The target is a DUF7669 domain-containing protein from Bacillales, possibly a single domain of it: MDKKNRTSCRDEMLQVVKQLVKTKGKNEFSAQEVLDEMRSAGTSYKESTIRTHLTSKCCVGTKQHHQTVYDDYARIGHGLYALVHLSDAM

The starting binder is a 118-residue nanobody: QWQLVESGGGLVQAGGSLRLSCTASGFTASDFDNGWYRQTAGNEREWVAFILRSGKTIYADSVKGRFTISRDNAKNTVYLQMNSLKPEDTAVYYCATLDSDDGGGDSWGQGTPVTVSS

Co-folded model of the target and the binder:
Amino acid sequence: MDKKNRTSCRDEMLQVVKQLVKTKGKNEFSAQEVLDEMRSAGTSYKESTIRTHLTSKCCVGTKQHHQTVYDDYARIGHGLYALVHLSDAM
Amino acid sequence: QWQLVESGGGLVQAGGSLRLSCTASGFTASDFDNGWYRQTAGNEREWVAFILRSGKTIYADSVKGRFTISRDNAKNTVYLQMNSLKPEDTAVYYCATLDSDDGGGDSWGQGTPVTVSS
Repeated sequence: MDKKNRTSCRDEMLQVVKQLVKTKGKNEFSAQEVLDEMRSAGTSYKESTIRTHLTSKCCVGTKQHHQTVYDDYARIGHGLYALVHLSDAM
Repeated sequence: QWQLVESGGGLVQAGGSLRLSCTASGFTASDFDNGWYRQTAGNEREWVAFILRSGKTIYADSVKGRFTISRDNAKNTVYLQMNSLKPEDTAVYYCATLDSDDGGGDSWGQGTPVTVSS
């Protein structure tokens, strides 16, 4: 394994969100919940980076409306998100 | 202009099945993420299932394996097939189309009541 590899914001966030969903017993979460959990886990990523990843880069949606690169999350309501690949999350 | 019309609700015995339909007008449903929600008296509306514009589907834990969301693009209609119904599935079911991050552009139907008797 590479000793120098740091966990990307995407991968760090996925780990945190999978645990958050498991702990809650419910596949739904807010940006603030993700921020709080990443901070508790000791993240070095800034709030703006985390928010951009959750709401745009890693959130499915229309590529016409967002800079989506990954399909990790989907918006399921006002300020609410879900894991798209929950079965993969375990 | 943008309208969503649900149909297919009704009374069904536990263990039974219903198929809900949500027909969109004024826009193309497949350009957006579409979902079903439900609400029981005294509770907040909860999401049930989504079909994303990519075609990928996601389900709330309480319905996974029993409910199936699908879309017929030719009819501009989203379906929710509900199997193995339980009394706790009793609710008013709403379909929605999500258009923006803040919820201000989201469109909702008027709801179709589903009652599951034991």

The site combines the target's strand residues Ala74, Arg75 and Ile76 with loops around Val60 to His65, His78 and Val84. The nanobody's Tyr37, Trp47, Phe50 and Leu98 gather around target Ile76. Among its binding loops, CDR2 reaches target Val60 and Val84, while an acidic CDR3 faces target Arg75 and His78.

Residues are numbered sequentially, not by an antibody scheme. All structures and outcomes here are computed predictions rather than measurements. Each trial modifies the best design so far, called the template.

True or false: Leu98Pro, Asp99Glu and Ser100Asp in CDR3 boost predicted affinity? False; it goes down. In the template, Leu98 rests against target Arg75 and Ile76, Asp99 grazes that arginine, and the Ser100 backbone hydrogen-bonds to it. Proline might distort this stretch, but the variant cannot be placed reliably, so the cause stays open.

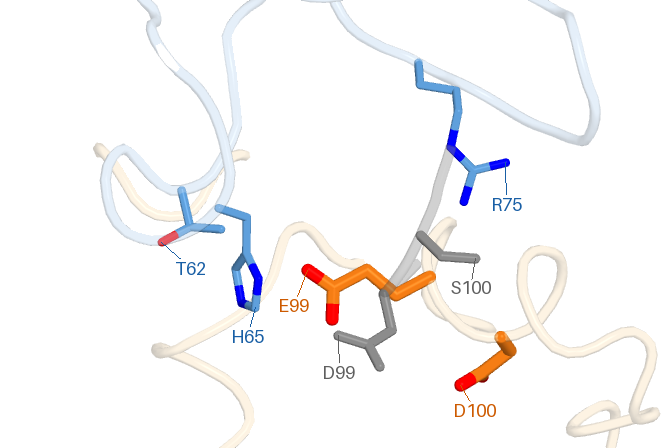
Ser100Asp and Asp99Glu laid onto the template's pose near target Thr62, His65 and Arg75, with old side chains gray, new ones orange and target residues blue. These views use one predicted model apiece and draw its polar contacts as dashes; only those that persist from model to model count as bonds in the text.

Do Lys56Arg, Leu98Gln and Asp106Glu give better predicted affinity than the template has? No, poorer. Binder Lys56 originally lies against target Val84 and His85, and binder Asp106 forms a salt bridge with target Arg75. Both substitutions there preserve charge, so making Leu98 polar is a plausible culprit, though no dependable pose confirms it.

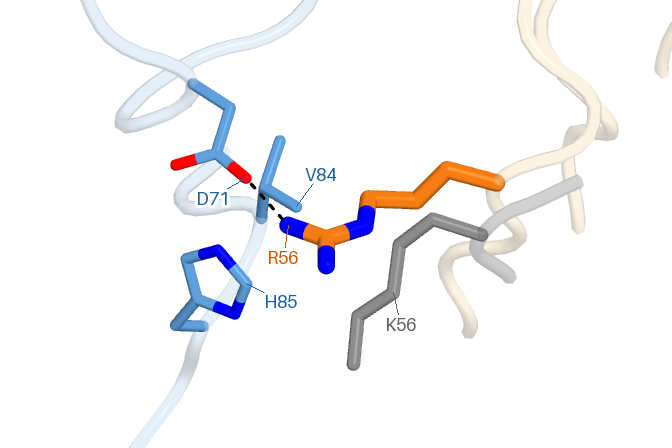
Lys56Arg with target Asp71, Val84 and His85.

Would you say Leu52Ile, Leu98Asp and Gly103Asp push modelled affinity up or down? Down, a long way. The template's Leu52 nestles among target Val60, Ala74 and Val84, while its Gly103 skims target Arg75 and His78. The new contacts are uncertain, but putting a charge where Leu98 meets the target's nonpolar Ile76 could be costly.

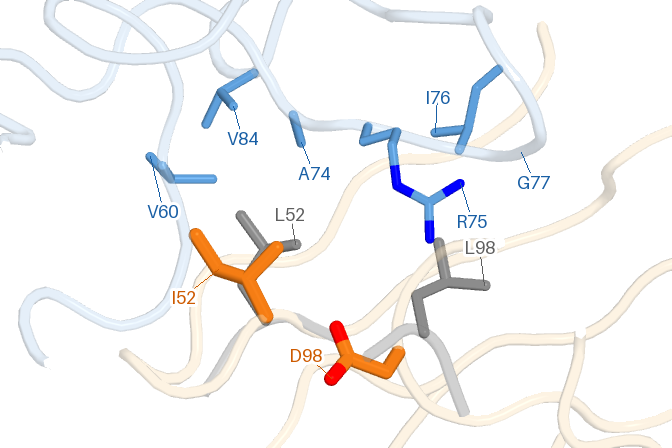
Leu98Asp and Leu52Ile laid onto the template's pose, with target Val60, Ala74, Arg75, Ile76 and Val84.

How do Phe50Tyr, Lys56Ser and Asp101Leu affect predicted recognition of the target? Recognition suffers. They add a hydroxyl to the ring touching target Ile76, shorten the side chain lying along target Val84 and His85, and remove an acid near target Thr55 and Arg75. Without a trustworthy structure, none can be singled out.

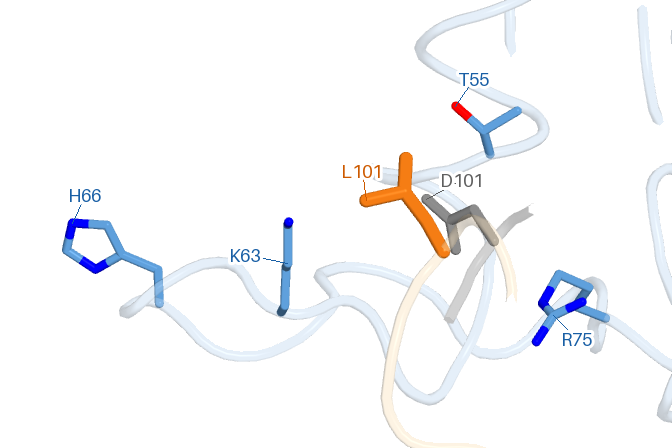
Asp101Leu with target Thr55, Lys63, His66 and Arg75.

True or false: Lys56Arg, Leu98Gln and Asp101Gly raise computed affinity? False; it falls, and the variant's placement is unclear. Binder Asp101 has little target contact to lose, whereas Leu98 again gives up a hydrophobic side chain beside target Ile76. That suggests the leucine matters, although it has not been changed alone.

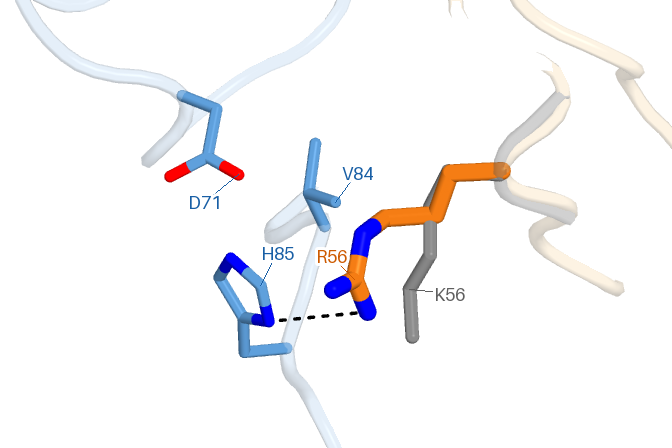
Lys56Arg beside target Asp71, Val84 and His85.

Does Asp33Asn in CDR1 give better predicted affinity than the template has? Yes, better, and this variant becomes the template. The aspartate brushes target Val60 and Gly61, and the asparagine just as lightly touches target Val60 and Thr62. Binder Phe32 gains contact with target Thr62, while binder Trp47 loses target Ala82. These small shifts explain little, but a neutral amide may be easier to shield from water against this loop than a charged acid.

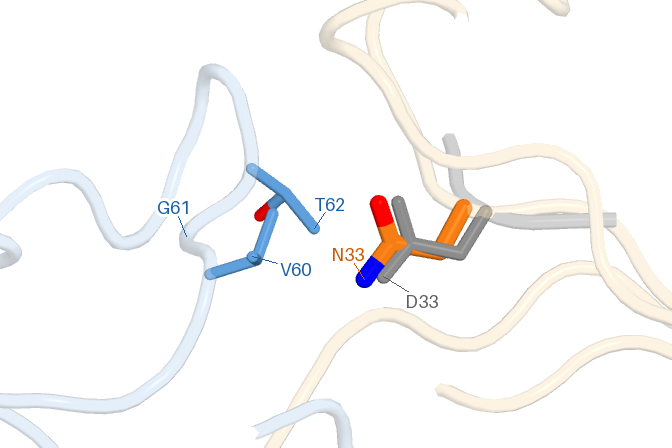
Asp33Asn with target Val60, Gly61 and Thr62.

Do Ser100Asp and Asp101Thr move expected affinity up or down? Up, and both are carried forward. In effect, the CDR3 acid moves back one position. Binder Asp100 presses against target Arg75, which the serine only grazes in the template, and position 101 trades a faint touch on that arginine for firmer contact with target Thr62.

Binder Asn33 also gains hydrogen bonds to the backbone of target Val60 and Arg75, though binder Leu98 loses its contact with the arginine. A better-placed negative charge may help, but the credit belongs to the pair.

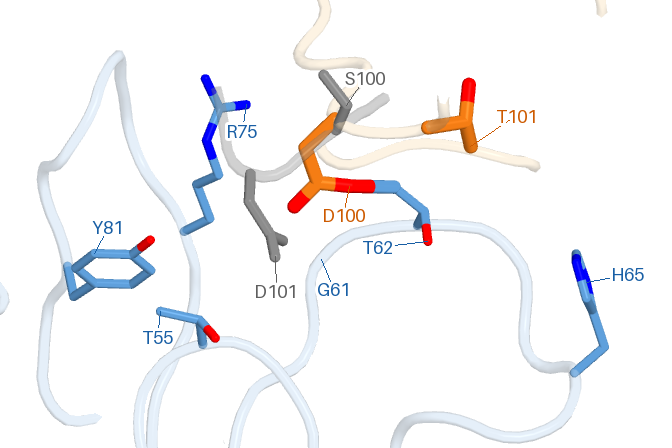
Ser100Asp and Asp101Thr with target Thr62, His65 and Arg75.

What do Ile58Asn, Asp99Ala and Gly105Asn do to modelled recognition? Recognition improves, and all three join the template. In CDR2, Ile58 leans on target Val84, whereas the Asn58 amide hydrogen-bonds to that residue's backbone. In CDR3, the loosely engaged Asp99 becomes an alanine whose backbone hydrogen-bonds to target Arg75. Position 105 makes no lasting contact either way.

Elsewhere, binder Tyr37 settles against target Ile76, and binder Phe50 against target Ala74 and Val84. Binder Asp31 loses its salt bridge to target Lys63, and binder Asn33 its bond to target Arg75. A closer fit over the strands may outweigh those losses.

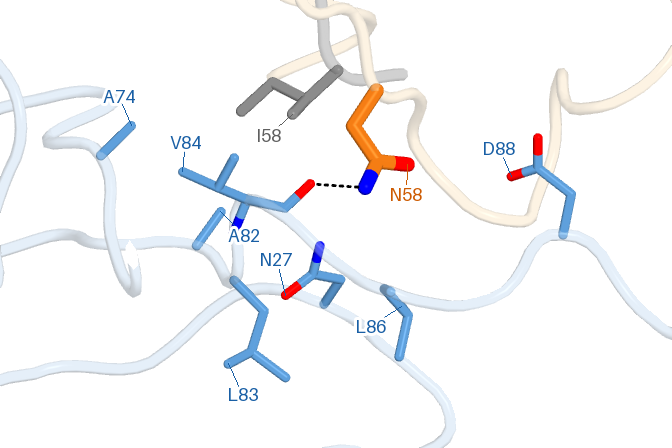
Ile58Asn with target Ala82, Leu83, Val84 and Leu86.

True or false: Asn33Tyr, Arg53Gly and Thr101Gly boost predicted affinity? False; it drops sharply. The template's Asn33 and Arg53 hydrogen-bond to the backbone of target Val60 and Gly61 respectively, and neither replacement keeps a steady contact. New bonds, including one from the binder's Gly101 backbone to target Arg75, apparently cannot make up for the loosened hold on that loop.

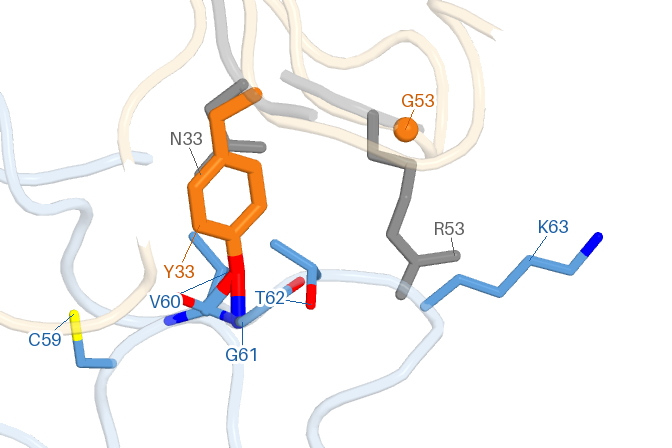
Asn33Tyr and Arg53Gly with target Val60, Gly61, Thr62 and Lys63.

Does Lys56Arg alone give better computed affinity than the template has? No, about equal, so lysine stays. Both side chains lie against target Val84 and His85, and arginine adds hydrogen bonds to the valine's backbone and to the histidine. Those bonds may simply replace ones otherwise made with water.

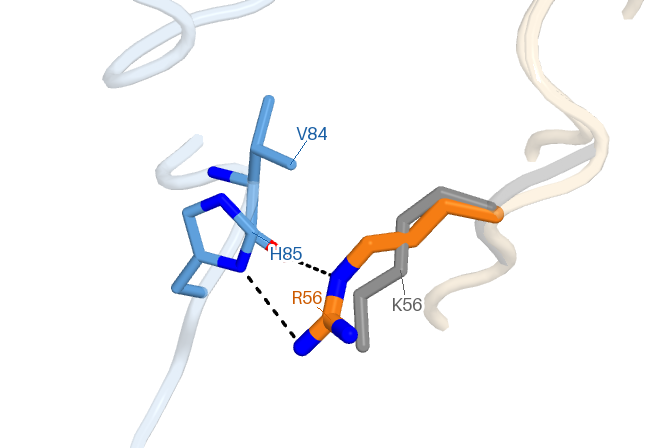
Lys56Arg with target Val84 and His85.

Which way do Arg53Glu, Leu98Trp and Asp100Lys push predicted affinity? Steeply down. In the template, Arg53 runs along target Gly61 to Lys63, and Asp100 now hydrogen-bonds to target Thr62 and touches target His65. Both charges are reversed, and a bulky ring replaces the leucine beside target Ile76. No reliable pose emerges to show which change hurts.

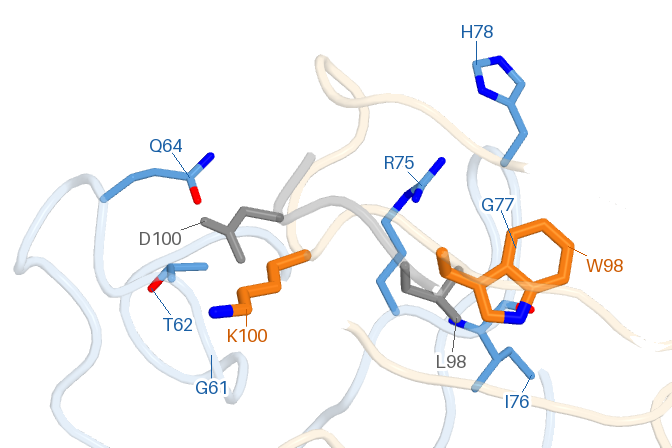
Asp100Lys and Leu98Trp with target Thr62, Arg75, Ile76 and His78.

How do Arg53Tyr and Asp102Pro change modelled recognition? Recognition suffers. Binder Tyr53 covers target Val60 to Lys63 but lacks arginine's hydrogen bond to that loop's backbone. The template's Asp102 forms a salt bridge with target Arg75, touches target His78 and bonds to the backbone of target Gly79; proline does none of this. Binder Asp31 regains its salt bridge to target Lys63, which may soften the loss.

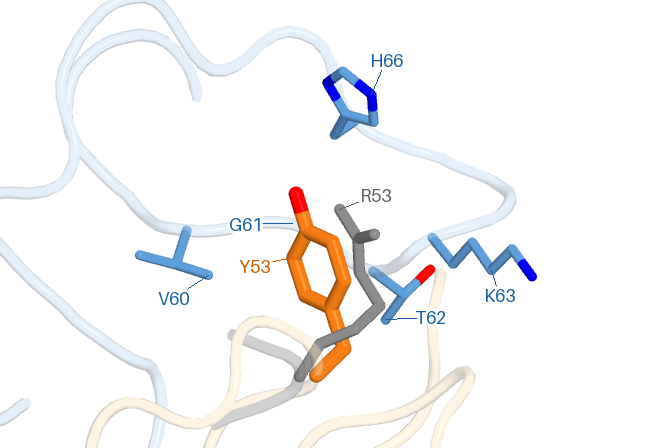
Arg53Tyr with target Val60, Gly61, Thr62 and Lys63.

True or false: Asp100Gly and Asp102Gly increase expected affinity? False; it falls heavily. Binder Gly100 loses the hydrogen bonds to target Thr62, and binder Gly102 offers target Arg75 a backbone hydrogen bond in place of a salt bridge. Binder Phe50 also slips off target Ala74 and Val84. The glycines probably both remove anchors and make CDR3 floppier.

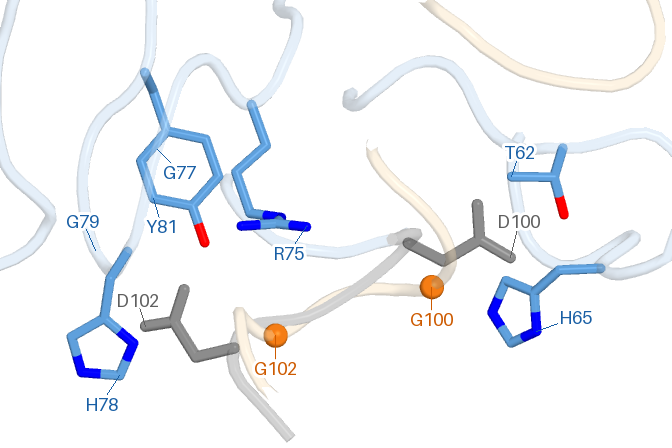
Asp100Gly and Asp102Gly with target Thr62, His65, Arg75, His78 and Gly79.

Do Asp100Ser and Asp106Glu give better predicted affinity than the template has? No, much poorer. Serine replaces the acid bonded to target Thr62, and glutamate lengthens an acid paired with target Arg75. Such polar contacts depend on reach and angle, so even mild changes could upset them, but the variant's structure is too uncertain to tell.

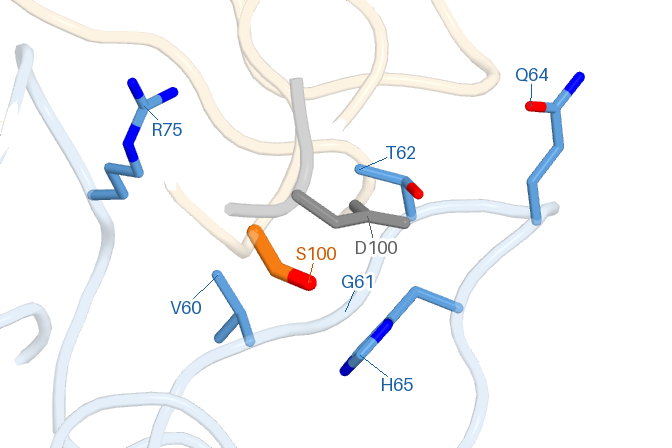
Asp100Ser with target Thr62, His65 and Arg75.

Would you expect Phe32Met, Phe50Met and Thr101Met to send computed affinity up or down? Far down. Binder Met32 loses the ring's contact with target Thr62. Binder Met50 gives up target Ala74, Ile76 and Val84 and merely brushes target Arg75, as position 101 does before and after. The whole nanobody shifts, bringing its Glu44 near the like-charged target Glu28. Flexible methionines may seat it less well than flat rings do.

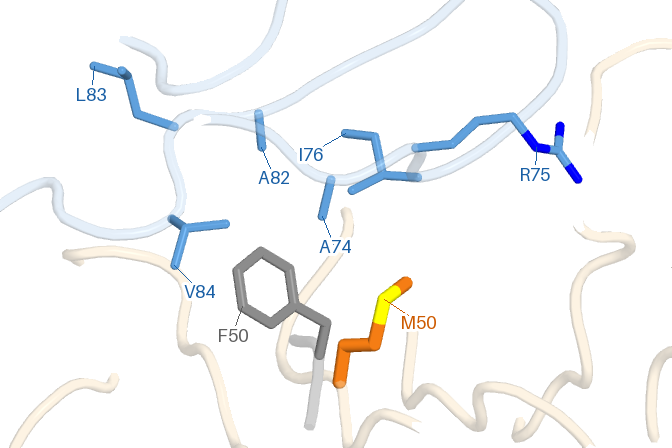
Phe50Met with target Ala74, Arg75, Ile76 and Val84.

What is the effect of Asp102Ser on predicted recognition? Recognition suffers badly. Serine only skims target Arg75 and Tyr81, losing the salt bridge and the contacts with target His78 and Gly79. Binder Asn33 and Arg53 also lose their bonds to the target backbone. Because this substitution comes alone, it is good evidence that Asp102 matters, probably as an anchor for the wider interface.

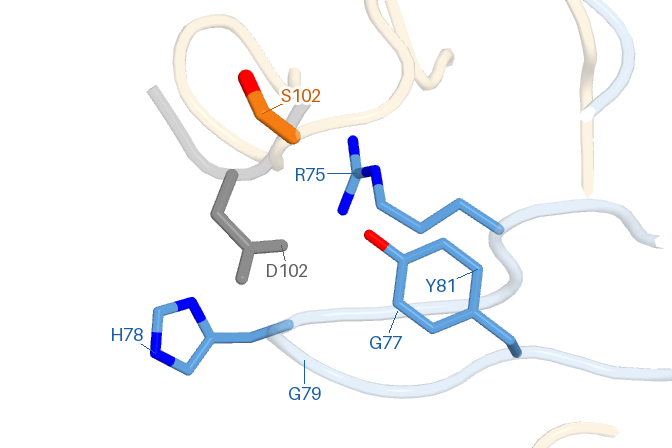
Asp102Ser with target Arg75, His78, Gly79 and Tyr81.

True or false: Thr101Glu together with Asp102Ser boosts modelled affinity? False; it goes far down. Unlike the lightly engaged threonine, binder Glu101 forms a salt bridge with target Arg75 and a hydrogen bond to target Tyr81, but binder Ser102 holds nothing steadily. A neighbouring acid seems unable to stand in for Asp102, perhaps because it does not restore the contacts with target His78 and Gly79.

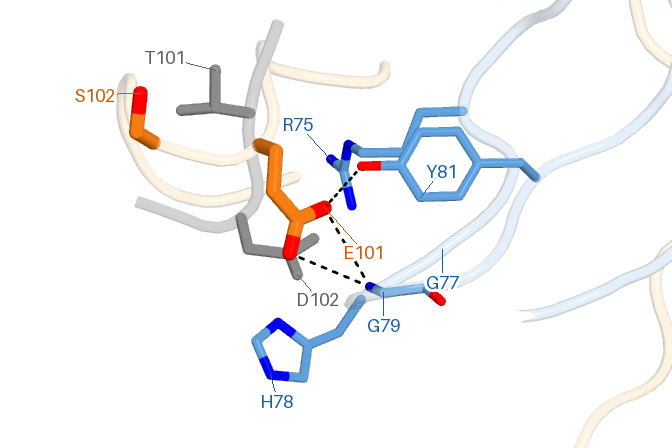
Thr101Glu and Asp102Ser with target Arg75, His78, Gly79 and Tyr81.

Does Phe50His give better predicted affinity than the template has? No, far poorer. This CDR2 phenylalanine covers target Ala74, Ile76 and Val84, while histidine only grazes the alanine and isoleucine. Binder Asn58 gains a bond to the backbone of target Leu83, but binder Asn33 loses its bond to target Val60. A smaller, more polar ring likely suits this hydrophobic patch poorly.

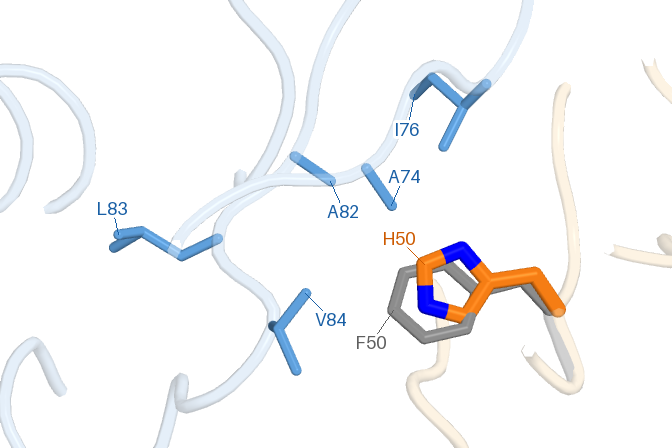
Phe50His with target Ala74, Ile76 and Val84.

The best design overall carries Asp33Asn, Ile58Asn, Asp99Ala, Ser100Asp, Asp101Thr and Gly105Asn. It is predicted to bind far better than the starting nanobody, and its interface is modelled with confidence.

Its sequence is: QWQLVESGGGLVQAGGSLRLSCTASGFTASDFNNGWYRQTAGNEREWVAFILRSGKTNYADSVKGRFTISRDNAKNTVYLQMNSLKPEDTAVYYCATLADTDGGNDSWGQGTPVTVSS

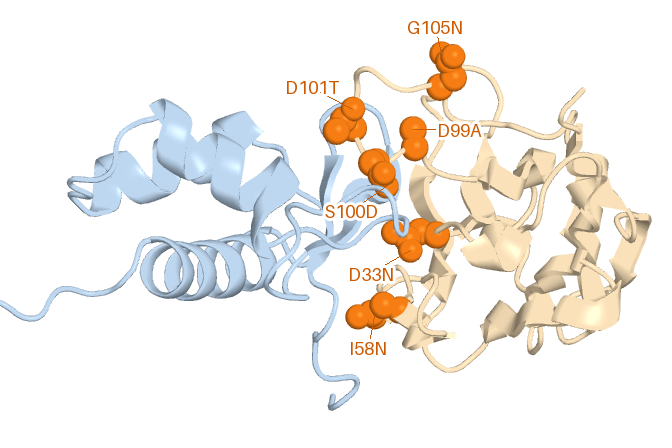
The final complex, with the target pale blue, the binder pale orange and the side chains that differ from the start as orange spheres.

So what does this target want? The predictions favor a hydrophobic centre over its Ala74, Ile76 and Val84, supplied by binder Phe50 with Tyr37, Trp47, Leu52 and Leu98 around it. Beside that, they favor precisely placed acids in CDR3. Binder Asp102 is the best supported, linking target Arg75, His78 and Gly79, while binder Asp106 pairs with the same arginine and binder Asp100 engages target Thr62.

Around the edge, the predictions favor side chains that can hydrogen-bond to the target's backbone: a neutral asparagine at binder position 33 and, on evidence from combined substitutions, Arg53 and Asn58. Binder position 56 accepts lysine or arginine about equally.

The clearest things to avoid in the binder are losing the acid at 102, even with another added next door, and putting histidine at 50. Every combination that replaces Phe50, Arg53, Leu98 or Asp100 also fares worse in the predictions, though accompanying substitutions may share the blame.